# Fitting a nanobody to a ribbon-helix-helix protein

A tyrosine sits on one helix of this target, a bacterial ribbon-helix-helix domain-containing protein, offering both an aromatic ring to lean on and a hydroxyl to hydrogen-bond with. Our starting binder, a 119-residue nanobody, gathered its CDR1 and CDR2 loops around that residue.

Target sequence: MTVERVQTGLRIEKRILKVLKAVAEYHDLSLGDLLEGIVLHAFEGKCAFGPQSLQRIQTLKRVYDLDLDATASHQLVEP

Starting nanobody: EVQLVESGGGLVQPGGSLRLSCAASGRTVSGYDMGWFRQAPGQEREFVALILIKIGITDYSDSAKGRFTISRDNAKNTVYLQMNSLKPEDTGVYFCAAAENGFFGSWYWGQGTQVTVSS

This is the structural model for those sequences.
């Protein structure tokens, strides 16, 4: 399927970004491709990850010290 | 397709040790993320240990950390769970699990082996 992509900049919590990059690399995806997949599933109210991928994500969160969970959404502030 | 057969379960006193084995056939374990899960009666299956093959990382649940060790022997096509300092709350059926590097895949499960920690 042929599409047009654009580039934009984001400020993201650093450990979240490290885990996202690691997940993308584990599945041989670009970061953009992974984000598109997550977002499209989320727009349909679906989880983008199967059960084994969720377990891999839990391991990667521990590797990069990501101790935030979904309850932290919209609660993050910069110093 | 990978098939998994667990063994090494049994009755053990608190503080004791057991070594579980998971013999794989049909495929080599070196191509799979390998893990152990457990299930007590009336409870959901819970994570115990995992090897992430592509980056060589092992991980453990909080209850297993420091007491259990997951390892593999590629020559024997076998994965192990060494369980030390066992507690009554470790009682349950232990399942070996395997997953390919698929994005939406599921676990392949063994039949389980019973571990009972009791006086």
């Amino acid at each position: 399927m042929t599409v047009e992509r654009v580039q934009t900049g984001l400020r993201i919590e650093k450990r979240i970004l490290k885990v996202l990059k690691a997940v993308a690399e584990y599945h041989d995806l670009s970061l953009g491709d992974l984000l598109e997949g997550i977002v499209l599933h989320a727009f349909e109210g679906k989880c983008a990850f199967g059960p084994q991928s969720l377990q891999r994500i839990q391991t990667l969160k521990r590797v990069y010290d990501l101790d935030l969970d979904a309850t932290a959404s919209h609660q993050l502030v910069e110093p | 397709e990978v098939q998994l057969v667990e063994s090494g379960g049994g009755l053990v006193q608190p503080g004791g040790s057991l070594r579980l084995s998971c013999a794989a056939s049909g495929r080599t374990v070196s191509g799979y993320d390998m893990g152990w899960f457990r299930q007590a009666p009336g409870q959901e299956r819970e994570f115990v240990a995992l090897i992430l093959i592509k980056i060589g990382i092992t991980d453990y649940s909080d209850s297993a950390k420091g007491r259990f060790t997951i390892s593999r022997d590629n020559a024997k096509n076998t994965v192990y769970l060494q369980m030390n300092s066992l507690k009554p709350e470790d009682t349950g059926v232990y399942f070996c699990a395997a997953a390919e590097n698929g994005f939406f895949g599921s676990w392949y499960w063994g039949q389980g082996t019973q571990v009972t920690v009791s006086s």

Every structure and binding effect here is a computational prediction, and none was measured. Numbering runs sequentially along each chain, without an antibody scheme. Each round made one mutation in the template, meaning the best design so far.

## Round 1: N101L

The nanobody was first modified through N101L, in CDR3, and its predicted affinity held steady. Asparagine and leucine alike only grazed the target's Y26, H27 and R56. Elsewhere in the binder, D33 gained packing against Y26, while A99 and G102 lost contacts. The template stayed as it was.

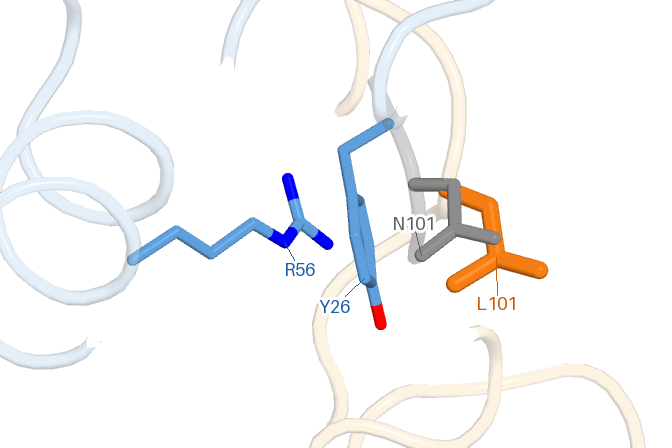
N101L near target Y26 and R56, with the old side chain in gray, the new one in orange and target residues in blue. Each close-up shows one of several predicted models, with close polar atoms joined by dashes; some don't hold up in repeat predictions, and the text doesn't count them.

## Round 2: L52N

In silico, the L52N variant's affinity fell far below the template's. This CDR2 leucine had nestled against the target's Y26, R56 and T59, whereas the variant could not be placed reliably. Asparagine is similar in size but polar, so the spot probably calls for a greasy side chain.

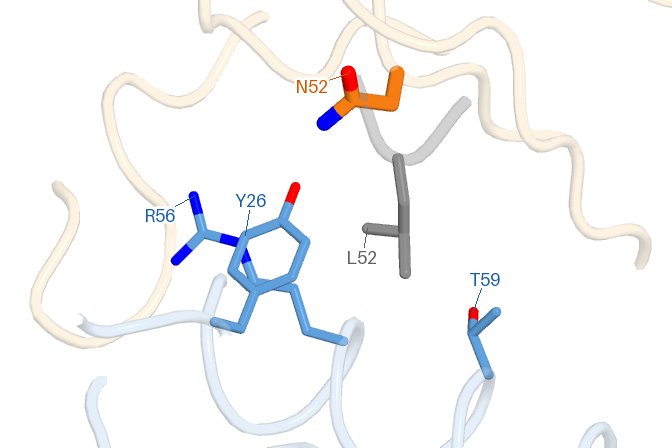
L52N laid onto the earlier design's pose, with target Y26, R56 and T59.

## Round 3: G105A

The G105A variant was predicted to bind much less tightly than the template. The backbone of this CDR3 glycine had hydrogen-bonded to target Q52, and alanine left the binding geometry uncertain. The added methyl may have lacked room, or the loop may need a bend that only glycine adopts easily.

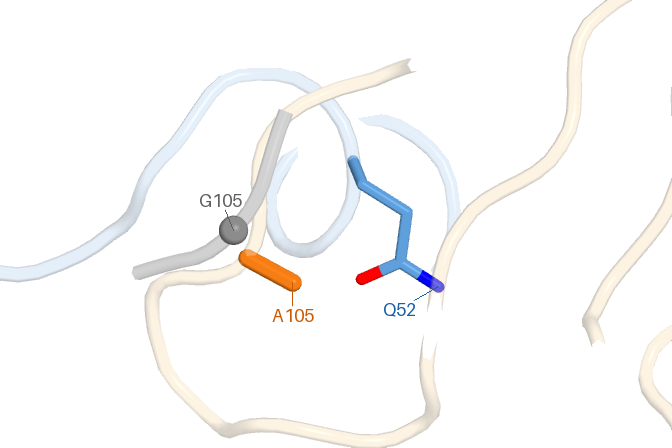
G105A beside target Q52.

## Round 4: F103A

For F103A, the prediction was a decline in affinity. In CDR3, F103 had rested against the target's H27, L29, L34 and F49, with its backbone hydrogen-bonded to G50 and S53. No convincing complex emerged with alanine, whose methyl group was presumably too small to fill this largely hydrophobic pocket.

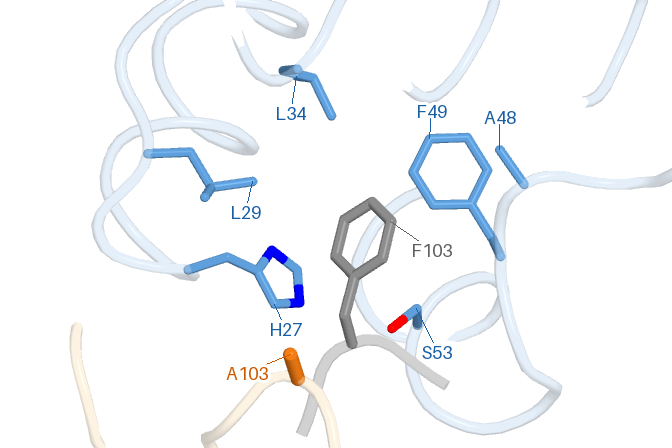
F103A laid onto the earlier design's pose, with target H27, L29, L34, A48, F49 and S53.

## Round 5: G102I

With G102I, computed affinity was essentially unaltered. The CDR3 backbone here kept its hydrogen bond to target Q52 but lost the one to R56. The binder's F103 also lost its bond to G50, while W107 picked up P51. The position apparently had room for a side chain, but the mutation was not kept.

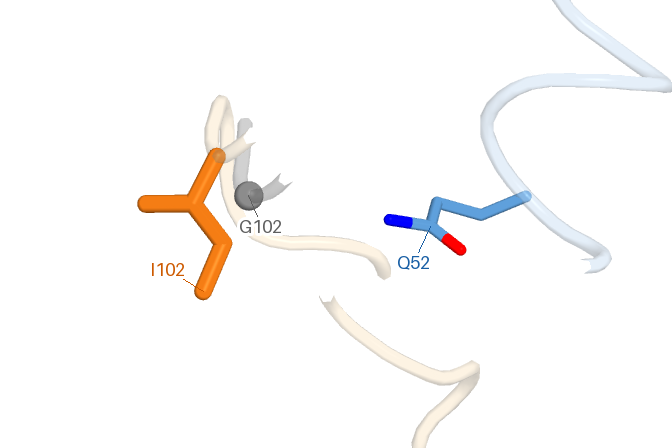
G102I beside target Q52.

## Round 6: I55F

Next came I55F, in CDR2, and predicted affinity rose. Isoleucine had touched only the target's Y26, while phenylalanine also reached A22, E25 and L60. Its broad, nonpolar ring seemed to cover a stretch of helix surface that the smaller residue had left open. This variant became the template.

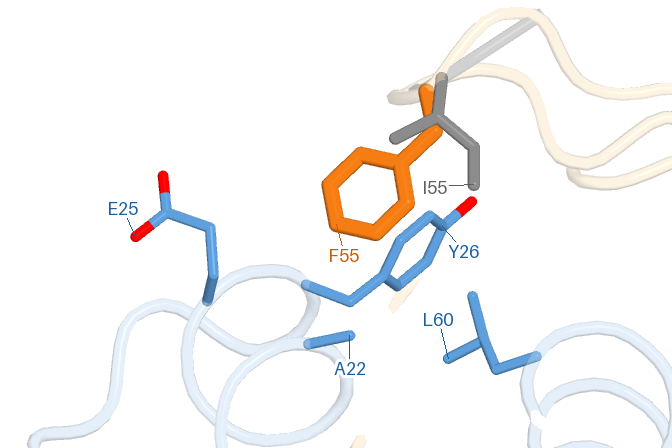
I55F with target A22, E25, Y26 and L60.

## Round 7: D33F

The D33F variant's modelled affinity dropped sharply from the new template's. In CDR1, D33 had packed against and hydrogen-bonded to target Y26 while forming a salt bridge with R56. Phenylalanine can supply neither polar interaction and is much bulkier, which may explain why no dependable binding mode appeared.

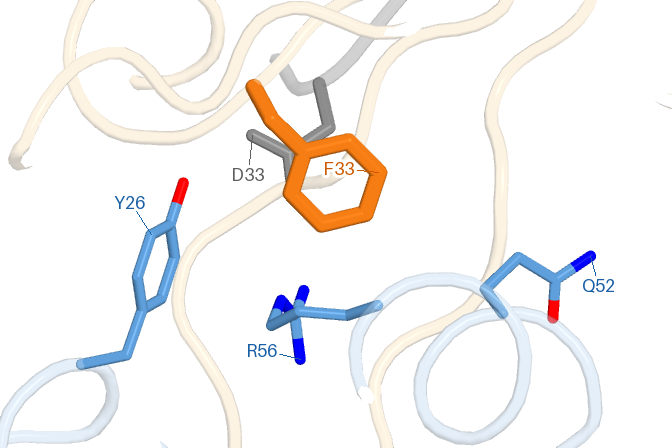
D33F with target Y26, Q52 and R56.

## Round 8: E100Q

The E100Q variant was expected to bind about as tightly as the template, and was not adopted. This CDR3 position kept its backbone hydrogen bond to target R56 and added one to Q52, while the binder's F104 slipped off F49. Because the residue bonded through its backbone, its charge probably mattered little.

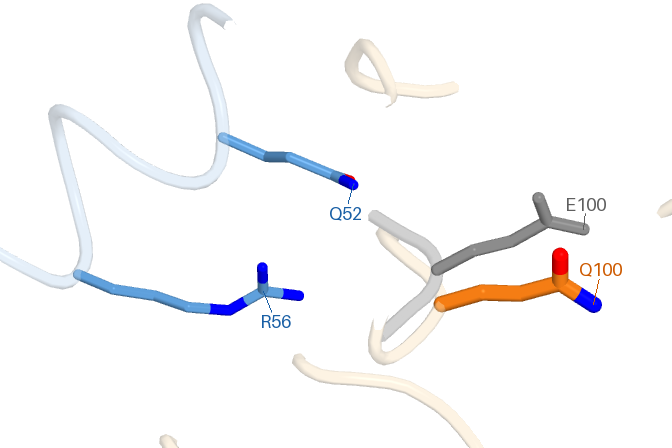
E100Q with target Q52 and R56.

## Round 9: N101L

For N101L, now alongside F55, the prediction was an improvement over the template. Like the asparagine before it, leucine merely brushed target Y26 and R56, now skimming H27 too. The binder's W107 gained packing on P51, but A99 lost Q52, and F103 lost L34 and S53.

These contacts do not explain the gain. The same mutation had been neutral in round 1, so its effect may depend on the background. The template became I55F/N101L.

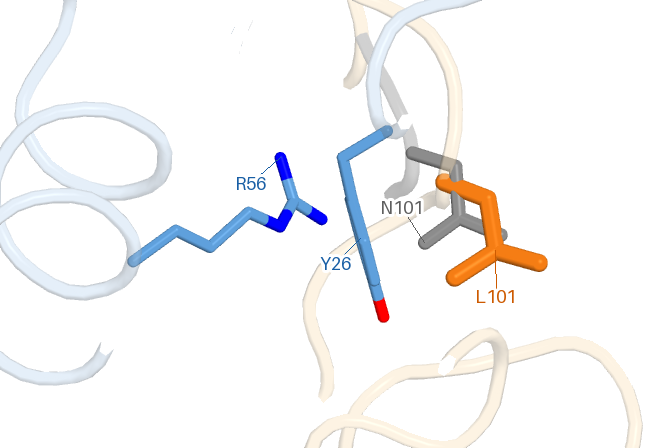
N101L near target Y26 and R56.

## Round 10: G102R

G102R left computed affinity about the same. In this template, glycine made only glancing contact with target H27 and R56. Arginine brought a backbone hydrogen bond to Q52, and the binder's A99 and F103 recovered the contacts lost in round 9. Like isoleucine, it seemed tolerated without contributing through its side chain, and glycine stayed.

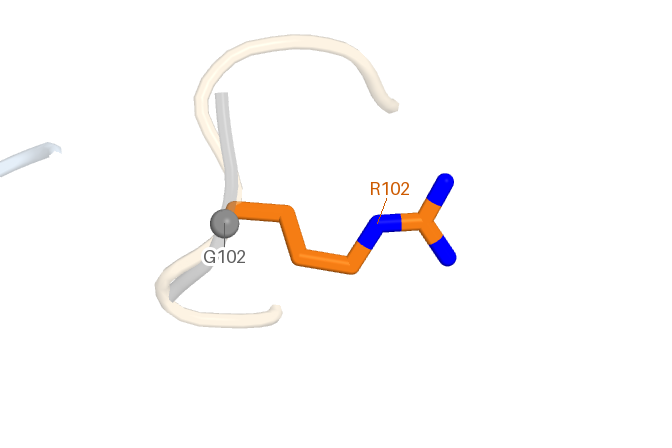
Close-up of G102R, with no target residue near enough to be drawn.

## Round 11: D33E

The binder was then modified through D33E, and predicted affinity fell steeply. Glutamate preserved the packing and hydrogen bond with target Y26 and the salt bridge with R56, and even added a hydrogen bond to Q52. The contacts give no reason for the drop. Taken with D33F, it suggests that aspartate's short reach matters here, since charge alone was not enough.

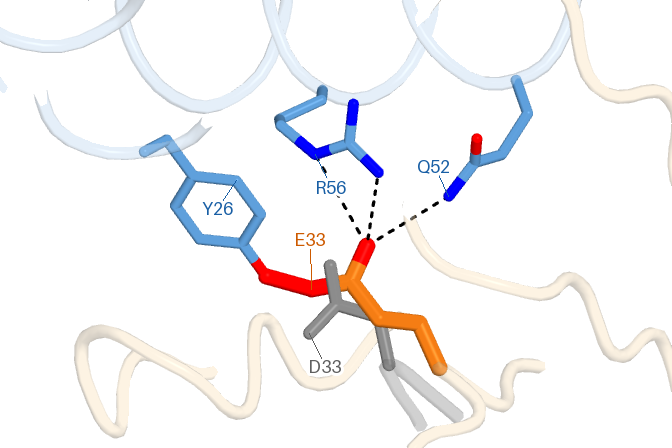
D33E with target Y26, Q52 and R56.

## Round 12: E100N

In silico, the E100N variant's affinity was on par with the template's. The backbone hydrogen bond to target R56 survived, and small gains at the binder's A99, G102 and F103 brought no overall benefit. Neither the length nor the charge of this side chain appeared important, and glutamate stayed.

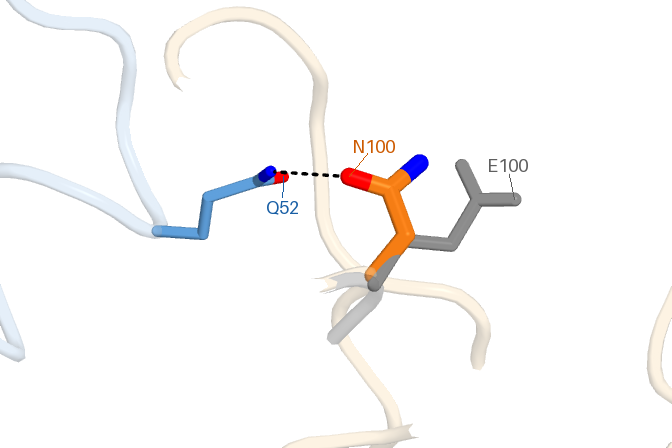
E100N beside target Q52.

## Round 13: F55Y

The F55Y variant was predicted to bind far less tightly than the template. Tyrosine held on to target Y26 but lost A22, E25 and L60, and the binder's G105 lost its hydrogen bond to Q52. The only chemical addition was a hydroxyl, which perhaps was too bulky or polar to let the ring settle as before.

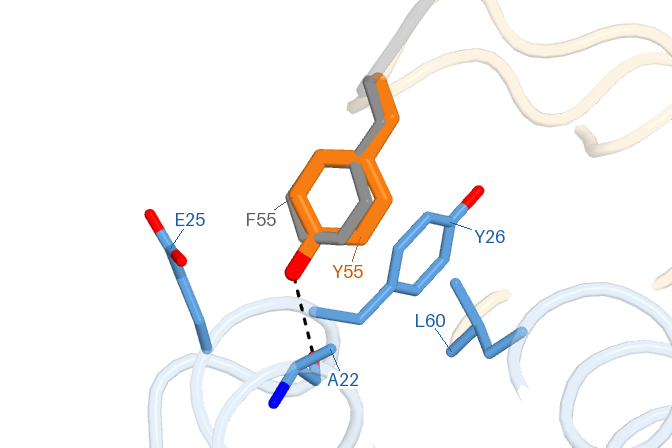
F55Y with target A22, E25, Y26 and L60.

## Round 14: D59Y

For D59Y, the prediction was a large decline in affinity. In CDR2, D59 had lain against the target's T59 and R62, hydrogen-bonding to the threonine and forming a salt bridge with the arginine. The variant had no trustworthy placement, plausibly because a large neutral ring could not replace that compact charge pairing.

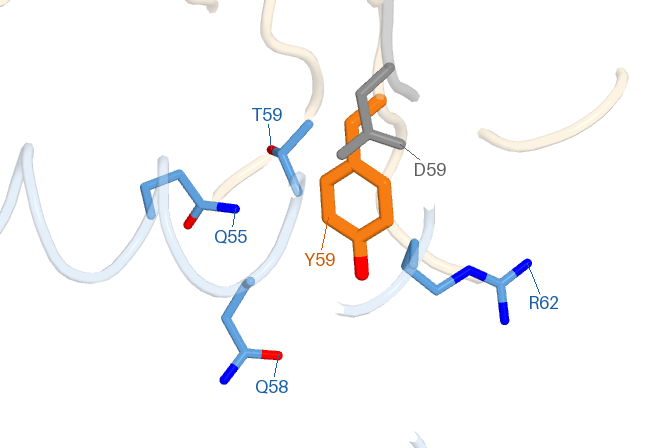
D59Y with target Q55, Q58, T59 and R62.

## Round 15: F55L

With F55L, computed affinity was severely compromised. Leucine touched only target Y26, as the original isoleucine had, giving up A22, E25 and L60. Hydrophobicity alone evidently did not suffice: of the residues tried, only phenylalanine's plain ring spanned this patch.

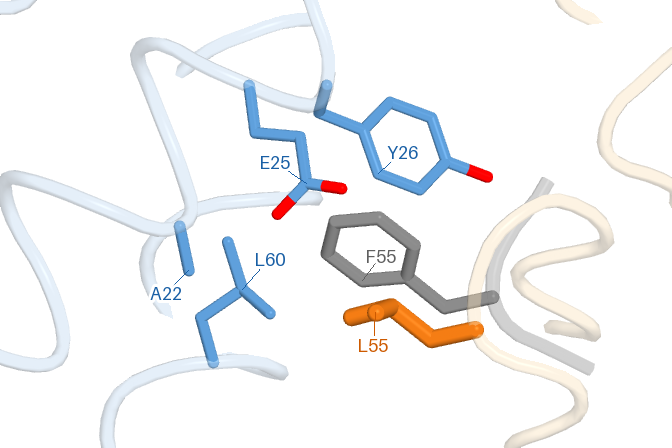
F55L with target A22, E25, Y26 and L60.

## Round 16: F103L

The mutation F103L was made in CDR3, and predicted affinity rose. In the template, phenylalanine packed against target H27, L29 and F49. Leucine kept these, reached L34 as well, and restored the backbone hydrogen bonds to G50 and S53. Elsewhere, the binder's L50 gained contact with Q55, and A99 and E100 with Q52, although K54 lost a hydrogen bond to E25.

Leucine may fill the pocket as alanine could not, while letting the loop sit more comfortably than phenylalanine did in this background. The mutation was kept.

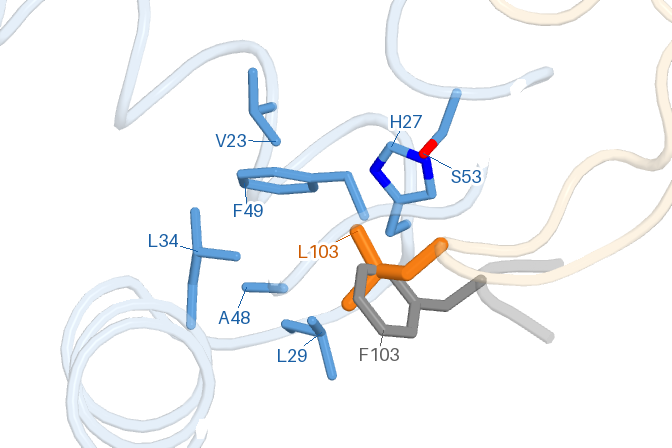
F103L with target V23, H27, L29, L34, A48, F49 and S53.

## The resulting design

The best design was I55F/N101L/F103L. It was predicted to bind far better than the starting nanobody, with a confidently modelled interface.

Final nanobody: EVQLVESGGGLVQPGGSLRLSCAASGRTVSGYDMGWFRQAPGQEREFVALILIKFGITDYSDSAKGRFTISRDNAKNTVYLQMNSLKPEDTGVYFCAAAELGLFGSWYWGQGTQVTVSS

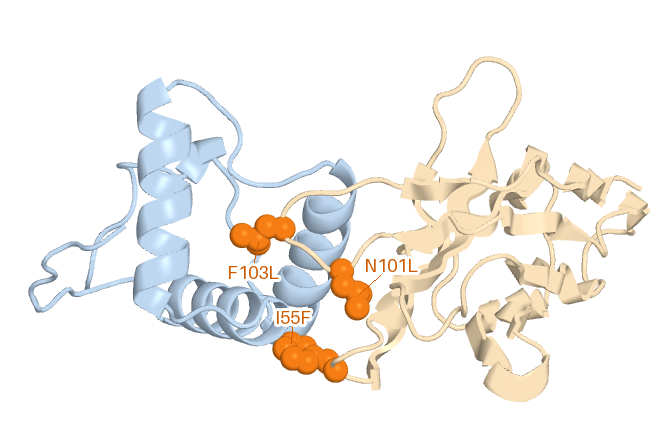
The whole final complex, with the target in pale blue, the binder in pale orange and the side chains that differ from the start as orange spheres.

## What this target wants

Around target Y26, the predictions favor close-fitting nonpolar side chains: leucine at binder position 52, and phenylalanine at 55 to extend toward A22, E25 and L60. The pocket lined by the target's H27, L29, L34 and F49 appears to want a medium-sized hydrophobic residue at binder position 103, with leucine the best of those tried.

They also favor aspartates at binder positions 33 and 59, paired with target R56 and R62, and glycine at 105 beside target Q52. Binder positions 100 and 102, which bonded through their backbones, look permissive. Leucine at 101 helped only once F55 was present, for reasons that remain unclear.

The changes to avoid, by these predictions, are a polar residue at 52, tyrosine or an aliphatic residue at 55, a very small side chain at 103 and an aromatic in place of either aspartate. Even conservative swaps deserve care, since a single extra carbon at 33 or 105 came with a large predicted loss.